The surface this binder covers runs from the target's N-terminal loop across a group of helices, with many nonpolar side chains and a scattering of charged ones. The target is an Rrf2 family transcriptional regulator from Candidatus Marinimicrobia, possibly a single domain of it, and the binder is a two-helix minibinder of 63 residues. Every structure and outcome here is computed, not measured.

The target reads: MTVLFSRKCEYALQGVLYLAQNRQRGNISAEEIATDLGISQDFISKTLQGLVKVGMIQSNRGKMGGFSLARDPESITLLEIVKIIDGNEAFENCVMGLPQCHSDSPCALHSKWQPLREAAQAMLSSTTVAQFEPSKTEVIFDR

The starting binder reads: SKEENERIARELEELRDALRFAHRIFFSIAELEGEFTEPSRAALRAAEDFIAEVDRLIAKYRA

Predicted complex (target, then binder):
């Protein structure tokens, strides 16, 4: 059962944020990303290629090859990543996946679903990839 | 019926597990930011409230 996030979406988020945290290193191989995140190299490579297709990530070949961000990190929200991986309807499905979500049972869950969906969308839309780059405050003089 | 109530309780447990997964992702995002912003806190609270209600319903159907 998938609620809000698929496993693929989790790995896409982790991969993009890893590239943001390591942006100064340039291209990073799928092997290194997979090793550091503890996930399948084949799975992360295929997932990131999906983001290459839409222009969020760039991929290069050769000895200096790998993945890097292709867009300004300030222009990329976490919500955009979720929508690309899980589709534009990621937050529109009924919480239970039940064919009869309009039934009285479980009414308490139905009333809590919409606030949860809205809060999740607000968090993801207000969070950019740039927020995960190395801190600018790491170069603080006299503080 | 007892069988129907147990089936509903098992479905609620599956939903709870999926919500716990989503909650872990919210928490991981907040940790990587280095602070818990108000949007992040709101998402965590909403997931926790949902999980608490699911737990209450599971207990009800297995009572």
């Amino acid at each position: 059962m998938t609620v809000l996030f698929s496993r693929k979406c989790e790995y896409a988020l982790q991969g993009v944020l890893y590239l943001a945290q390591n942006r100064q290193r340039g291209n990073i191989s799928a092997e290194e990303i997979a090793t550091d995140l503890g996930i399948s190299q084949d799975f992360i490579s295929k997932t990131l290629q999906g983001l290459v297709k839409v222009g969020m990530i760039q991929s290069n070949r050769g000895k200096m090859g790998g993945f890097s961000l292709a867009r300004d990190p300030e222009s990329i929200t976490l919500l955009e990543i979720v929508k690309i991986i899980d589709g534009n309807e990621a937050f529109e499905n009924c919480v239970m996946g039940l064919p009869q979500c309009h039934s009285d049972s479980p009414c308490a869950l139905h009333s809590k679903w919409q606030p949860l969906r809205e809060a999740a969308q607000a968090m993801l839309s207000s969070t950019t990839v740039a927020q995960f780059e190395p801190s600018k405050t790491e170069v603080i003089f006299d503080r | 019926s007892k069988e129907e109530n147990e089936r509903i309780a098992r479905e609620l447990e599956e939903l709870r597990d999926a919500l716990r997964f989503a909650h872990r992702i919210f928490f991981s995002i907040a940790e990587l930011e280095g602070e818990f912003t108000e949007p992040s806190r709101a998402a965590l609270r909403a997931a926790e409230d949902f999980i608490a209600e699911v737990d209450r319903l599971i207990a009800k159907y297995r009572a």

Each variant carries mutations in the binder and is compared with the incumbent, the best design so far.

Is A43H+E53D likely to gain or lose affinity? In the binder's second helix, Ala43 rests against target Ala119 and Met123, and Glu53 against target Ala108, Leu109 and Lys112. It is likely to lose a great deal, and no reliable binding arrangement emerges. Histidine may be too bulky for alanine's place, or aspartate too short for glutamate's; the pair cannot tell us which.

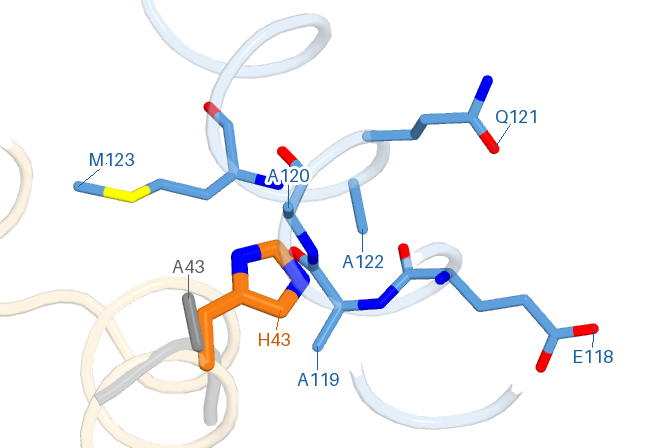
A43H near target Ala119 and Met123, overlaid on the earlier design's pose, with the old side chain gray, the new one orange and target residues blue. These views use one predicted model apiece and draw its polar contacts as dashes; the discussion ignores those that don't recur across predictions.

Does binding drop with A22E? Binder Ala22, in the first helix, lies against Leu4 and Phe5 of the target's N-terminal loop. Yes, predicted binding drops. The glutamate hydrogen-bonds to the backbone of both residues, but it brings a negative charge near target Glu10, and binder Phe21 loses target Phe5. The new bonds apparently fail to pay for the disturbed packing.

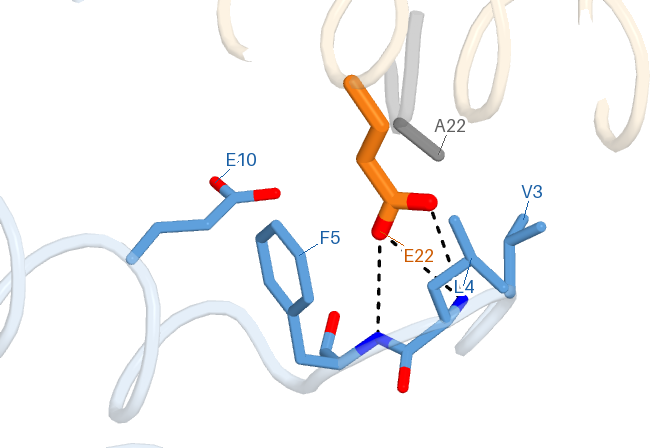
A22E with target Val3, Leu4, Phe5 and Glu10.

What is the verdict on L15A+V54A: tighter, looser or the same? Binder Leu15 touches target Met1, and binder Val54 touches target Leu109. Much looser, by prediction. Ala54 keeps its partner, but Ala15 only grazes target Val95, while binder Leu12 and Leu19 pick up target Leu109 and Leu116. Trimming two nonpolar side chains probably leaves space that this rearrangement fills poorly.

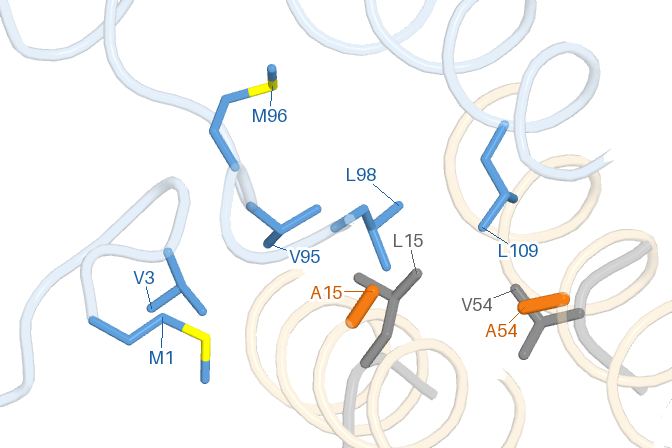
L15A+V54A with target Met1, Val95 and Leu109.

Could we order I29K without worrying about losing binding? Binder Ile29, late in the first helix, nestles against target Leu78 and Met123. No, binding likely drops sharply, and the complex cannot be modelled with confidence. A plausible cause is that lysine's charge must give up water to sit between two greasy neighbors.

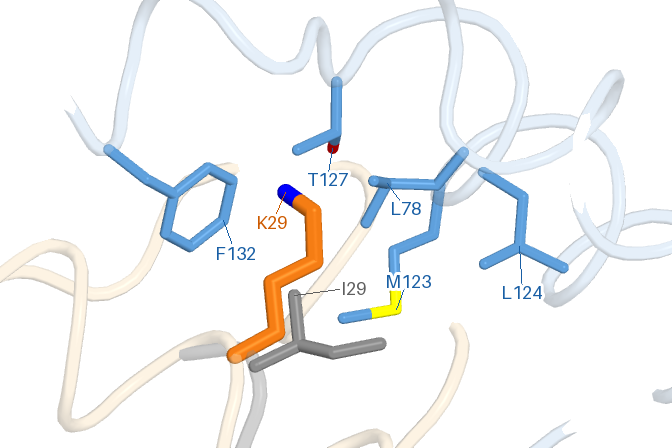
I29K near target Leu78 and Met123, overlaid on the earlier design's pose.

Should E14I+L32Y be avoided? In the first helix, binder Glu14 brushes target Met1, and binder Leu32 leans on target Phe132. Yes, binding is expected to fall. Yet Ile14 sits more fully on Met1, and Tyr32 keeps Phe132 while adding target Leu17 and Gln21. These contacts do not explain the loss, and they warn us that touching more need not mean fitting better.

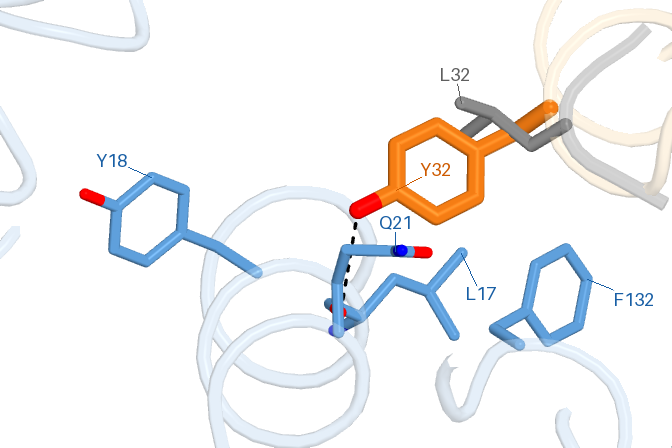
L32Y with target Leu17, Gln21 and Phe132.

Would you expect E11R+S40D to gain or lose affinity? Binder Glu11, in the first helix, has no lasting contact with the target, and binder Ser40, early in the second, touches target Met123. It is predicted to gain, and becomes the incumbent, so both mutations carry forward. Arg11 reaches target Met1, and Asp40 stays on Met123. Binder Glu14 and Phe26 gain target Met1 and Leu116 respectively, though binder Leu19 leaves target Val3. Arginine's long side chain may help seat the target's N-terminus, but neither mutation can claim the credit alone.

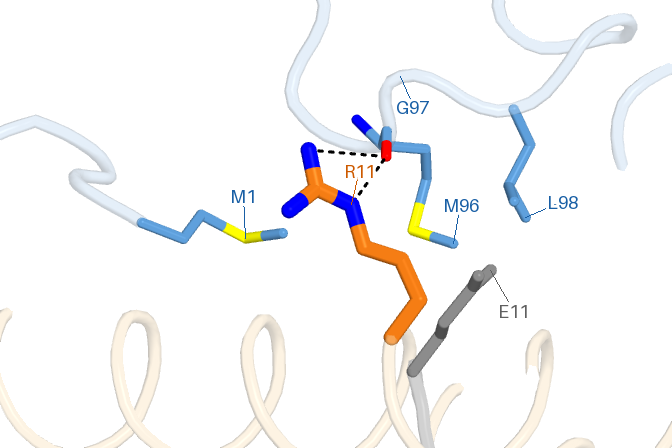
E11R with target Met1 and Leu98.

Does R24S+I29L make binding drop? Binder Arg24 sits near a like charge, target Arg7, and binder Ile29 fits against target Leu78 and Met123. Yes, the predicted drop is steep, with no dependable placement of the binder. Removing a repulsion and keeping a nonpolar side chain both sound harmless. Perhaps leucine branches in the wrong place, or serine weakens the helix.

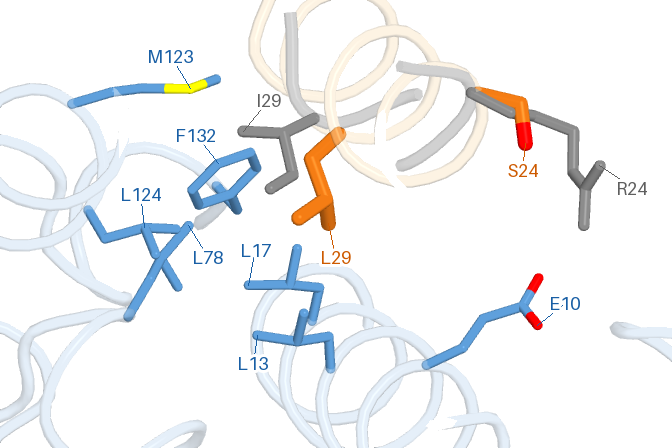
R24S+I29L near target Glu10, Leu78 and Met123, overlaid on the earlier design's pose.

Is A22D tighter, looser or the same? Binder Ala22 still lies against target Leu4 and Phe5. Looser, the model says. Aspartate hydrogen-bonds to the backbone of target Val3 and Leu4, and binder Ile29 and Glu33 gain target Phe132 and Thr127, but binder Phe21 loses target Phe5, Ser6 and Arg7. As with glutamate, a larger, charged side chain seems to displace the loop.

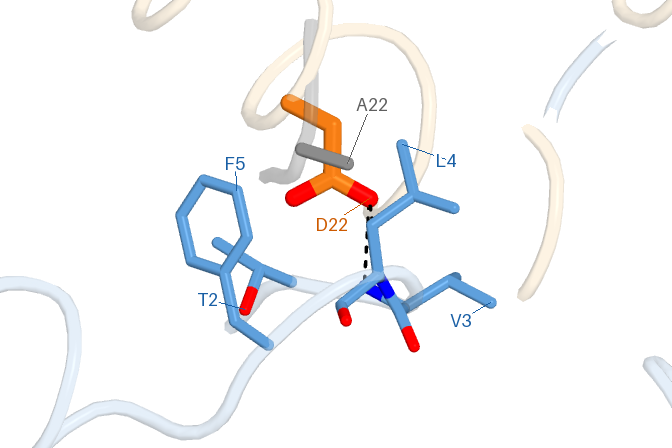
A22D with target Thr2, Val3, Leu4 and Phe5.

Can we order D49R with no fear for binding? Binder Asp49, in the second helix, makes only glancing contact with target Lys112. No, binding likely falls a long way, and no trustworthy complex is found. Reversing the charge may turn a weak attraction to that lysine into repulsion, although so faint a contact hardly accounts for so large a loss.

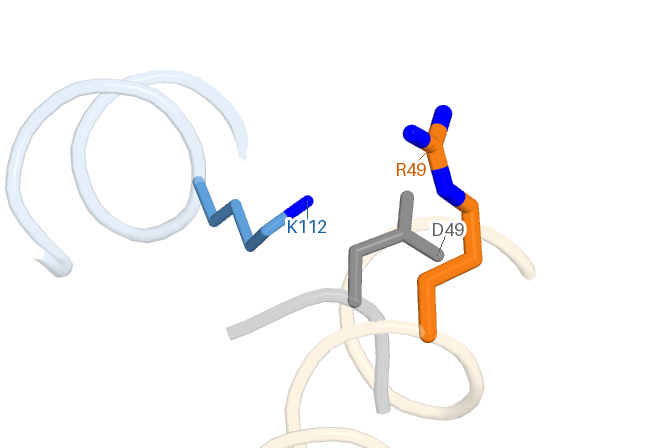
D49R with target Lys112.

Is F21M one to avoid? Binder Phe21 spreads over target Phe5, Ser6, Arg7 and Glu10, where the loop enters a helix. Not necessarily; it is predicted to be about neutral, and the incumbent stays. Methionine keeps all those partners but Ser6. Elsewhere, binder Ile29 gains target Phe132 and binder Ala18 loses target Met1. A flexible nonpolar chain seems able to stand in for the ring here.

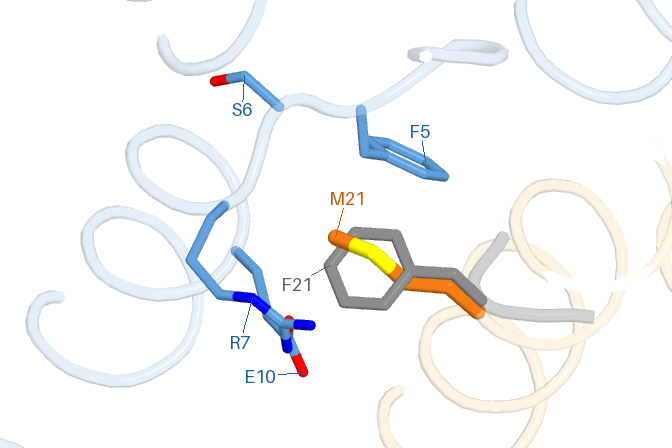
F21M with target Phe5, Ser6, Arg7 and Glu10.

Is E33D likely to gain or lose affinity? Binder Glu33, at the end of the first helix, rests on target Phe132. It is likely to lose heavily. Aspartate misses Phe132 and just skims target Gln131, while far along the helix binder Glu14 and Ala18 both leave target Met1. The charge is unchanged, so the loss may come from the missing packing or from aspartate's poor fit in a helix.

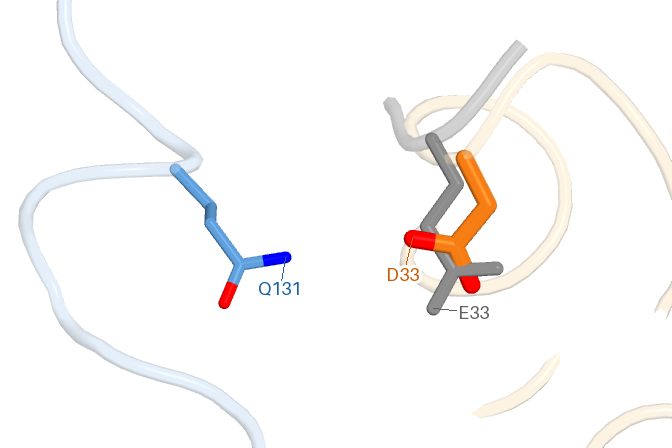
E33D with target Gln131, the old binder overlaid on the new pose.

Does binding drop with A22K+E33D? Here binder Ala22 starts against target Leu4 and Phe5, and binder Glu33 against target Phe132. Yes, predicted binding drops far. Lys22 forms a salt bridge with target Glu10 and hydrogen-bonds to the backbone of target Val3 and Phe5, but binder Phe21 again loses Phe5, and Asp33 again misses Phe132. Since E33D alone does similar damage, we can say only that lysine fails to rescue it.

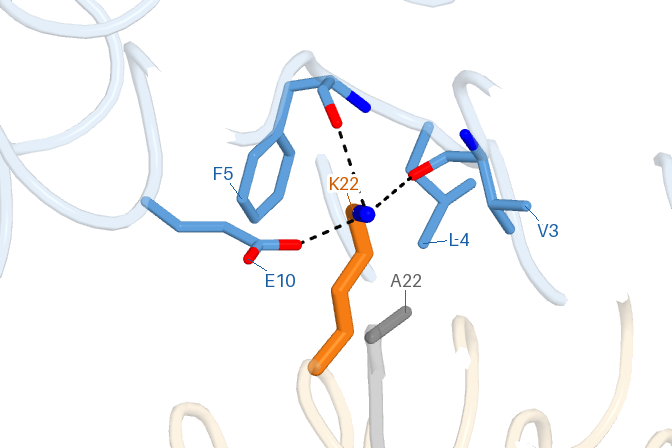
A22K with target Val3, Leu4, Phe5 and Glu10.

And E33S+F50V: tighter, looser or the same? Binder Glu33 touches target Phe132, while binder Phe50, in the second helix, spans target Val95, Leu109, Lys112, Trp113 and Leu116. About the same, by prediction, so neither mutation is kept. Serine holds on to Phe132, which shows that length is not essential there. Valine gives up Val95 and Leu109, and binder Leu19 gains Trp113, perhaps making up for the missing ring. One mutation could also be masking the other.

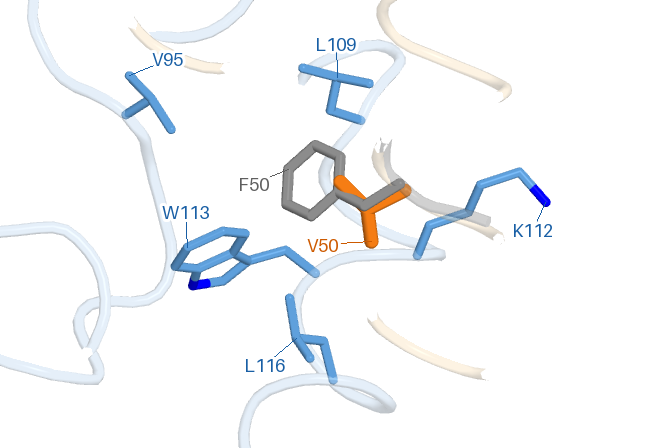
F50V with target Val95, Leu109, Lys112, Trp113 and Leu116.

Could we order F26Y without risking binding? Binder Phe26, in the first helix, sits among target Leu4, Phe5, Leu116, Ala120 and Met123. No, binding is expected to fall steeply, and the binder's position becomes uncertain. Tyrosine adds only a hydroxyl, but this nonpolar pocket probably offers it neither room nor a hydrogen-bonding partner.

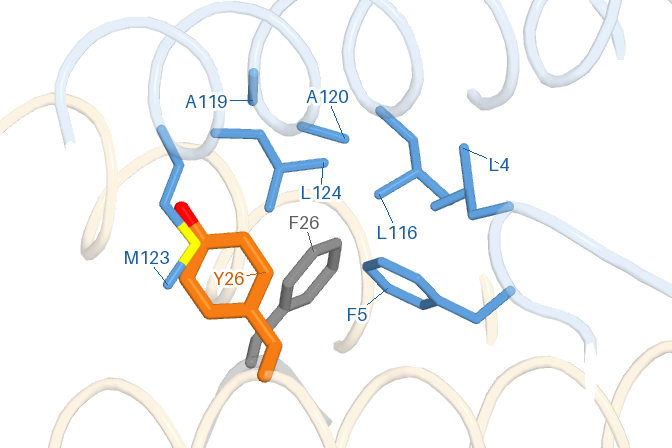
F26Y among target Leu4, Phe5, Leu116, Ala120 and Met123, overlaid on the earlier design's pose.

Should we avoid F50M? Binder Phe50 covers target Val95, Leu109, Lys112, Trp113 and Leu116. Yes, a large loss of binding is predicted. Methionine keeps all those neighbors, yet binder Leu15 and Ala18 lose target Met1, and binder Phe21 loses target Ser6. The local contacts do not explain the result, and neither does the missing ring alone, since valine is tolerated alongside E33S.

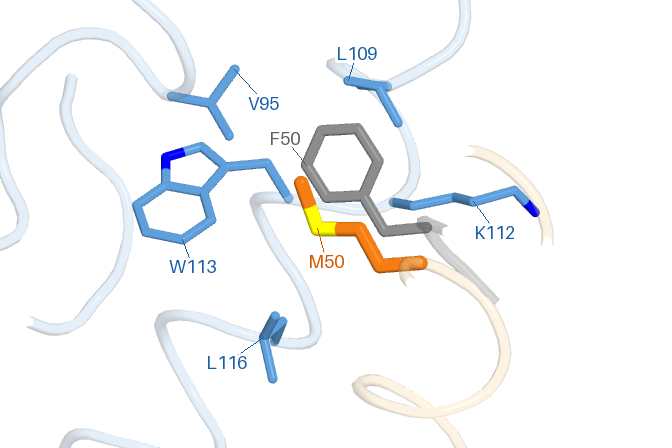
F50M with target Val95, Leu109, Lys112, Trp113 and Leu116.

Would A22G+E53N gain or lose affinity? Binder Ala22 meets target Leu4 and Phe5, and binder Glu53 lies along target Lys112. It would likely lose a great deal, and no convincing complex appears. Glycine removes a methyl group and tends to loosen a helix, while asparagine removes a negative charge beside the lysine. Either could be responsible.

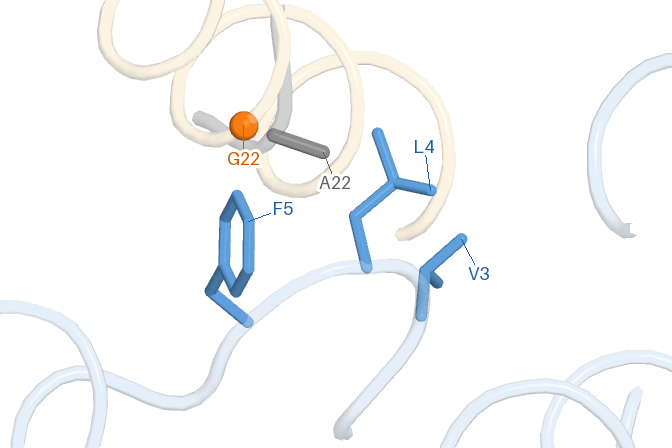
A22G with target Val3, Leu4 and Phe5.

Does binding drop with E33K? In the incumbent, binder Glu33 lies against target Phe132. No, predicted binding climbs, and this variant takes over. Lysine keeps that contact and adds a hydrogen bond to target Thr127, probably by laying its hydrocarbon stem on the ring while its amino group reaches the threonine. Glutamate, serine and lysine all touch Phe132 and aspartate does not, which suggests that this contact matters more than a particular charge.

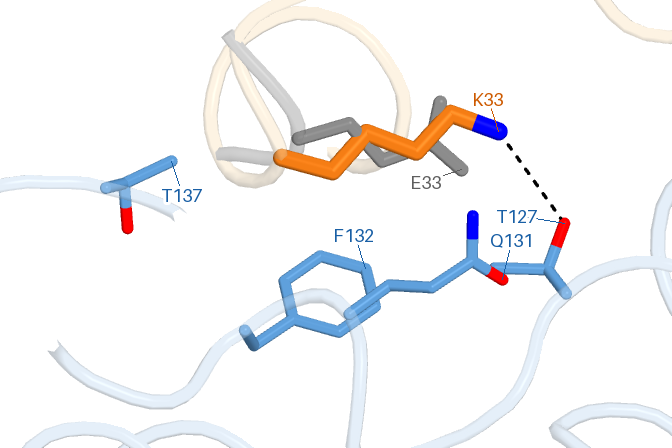
E33K with target Thr127 and Phe132.

The best design overall thus carries E11R+S40D+E33K. Its interface is modelled with confidence, and its predicted binding is far better than that of the starting binder. In this complex binder Arg11 lies on target Leu98, and binder Glu4 and Ile8 reach target Gln100.

Its sequence is: SKEENERIARRLEELRDALRFAHRIFFSIAELKGEFTEPDRAALRAAEDFIAEVDRLIAKYRA

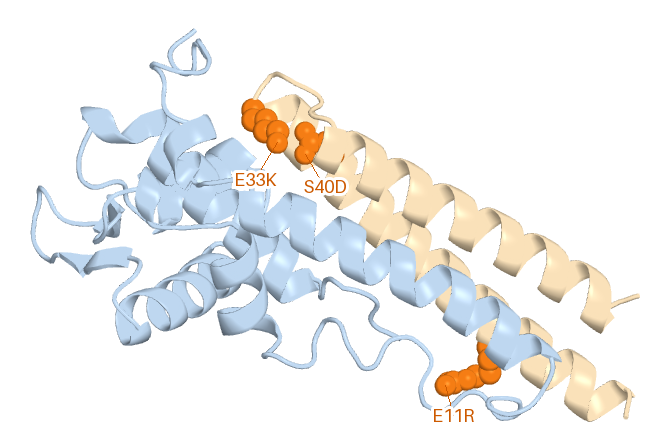
The whole final complex, with the target pale blue, the binder pale orange and the side chains that differ from the start as orange spheres.

What, then, does this target want from a binder? The predictions favor a closely fitted nonpolar center: phenylalanine at binder position 26, in the pocket between target Phe5 and Met123, and isoleucine at 29, against target Leu78 and Met123. Against the target's N-terminal loop they favor alanine at 22 and phenylalanine or methionine at 21. On the second helix, Phe50 covers the patch around target Trp113, where valine passes in one pairing and methionine fares badly. The binder's Leu15, Arg24, Leu32, Ala43, Glu53 and Val54 are sensible to keep, though each is changed only alongside another mutation.

Around that center, the predictions favor lysine at binder position 33, reaching target Phe132 and Thr127, along with Arg11 and Asp40 as a pair, and Asp49 left beside target Lys112. They count against a hydroxyl on the ring at 26, lysine at 29, aspartate at 33, arginine at 49, and acidic residues at 22, whose new hydrogen bonds come with the loss of packing next door.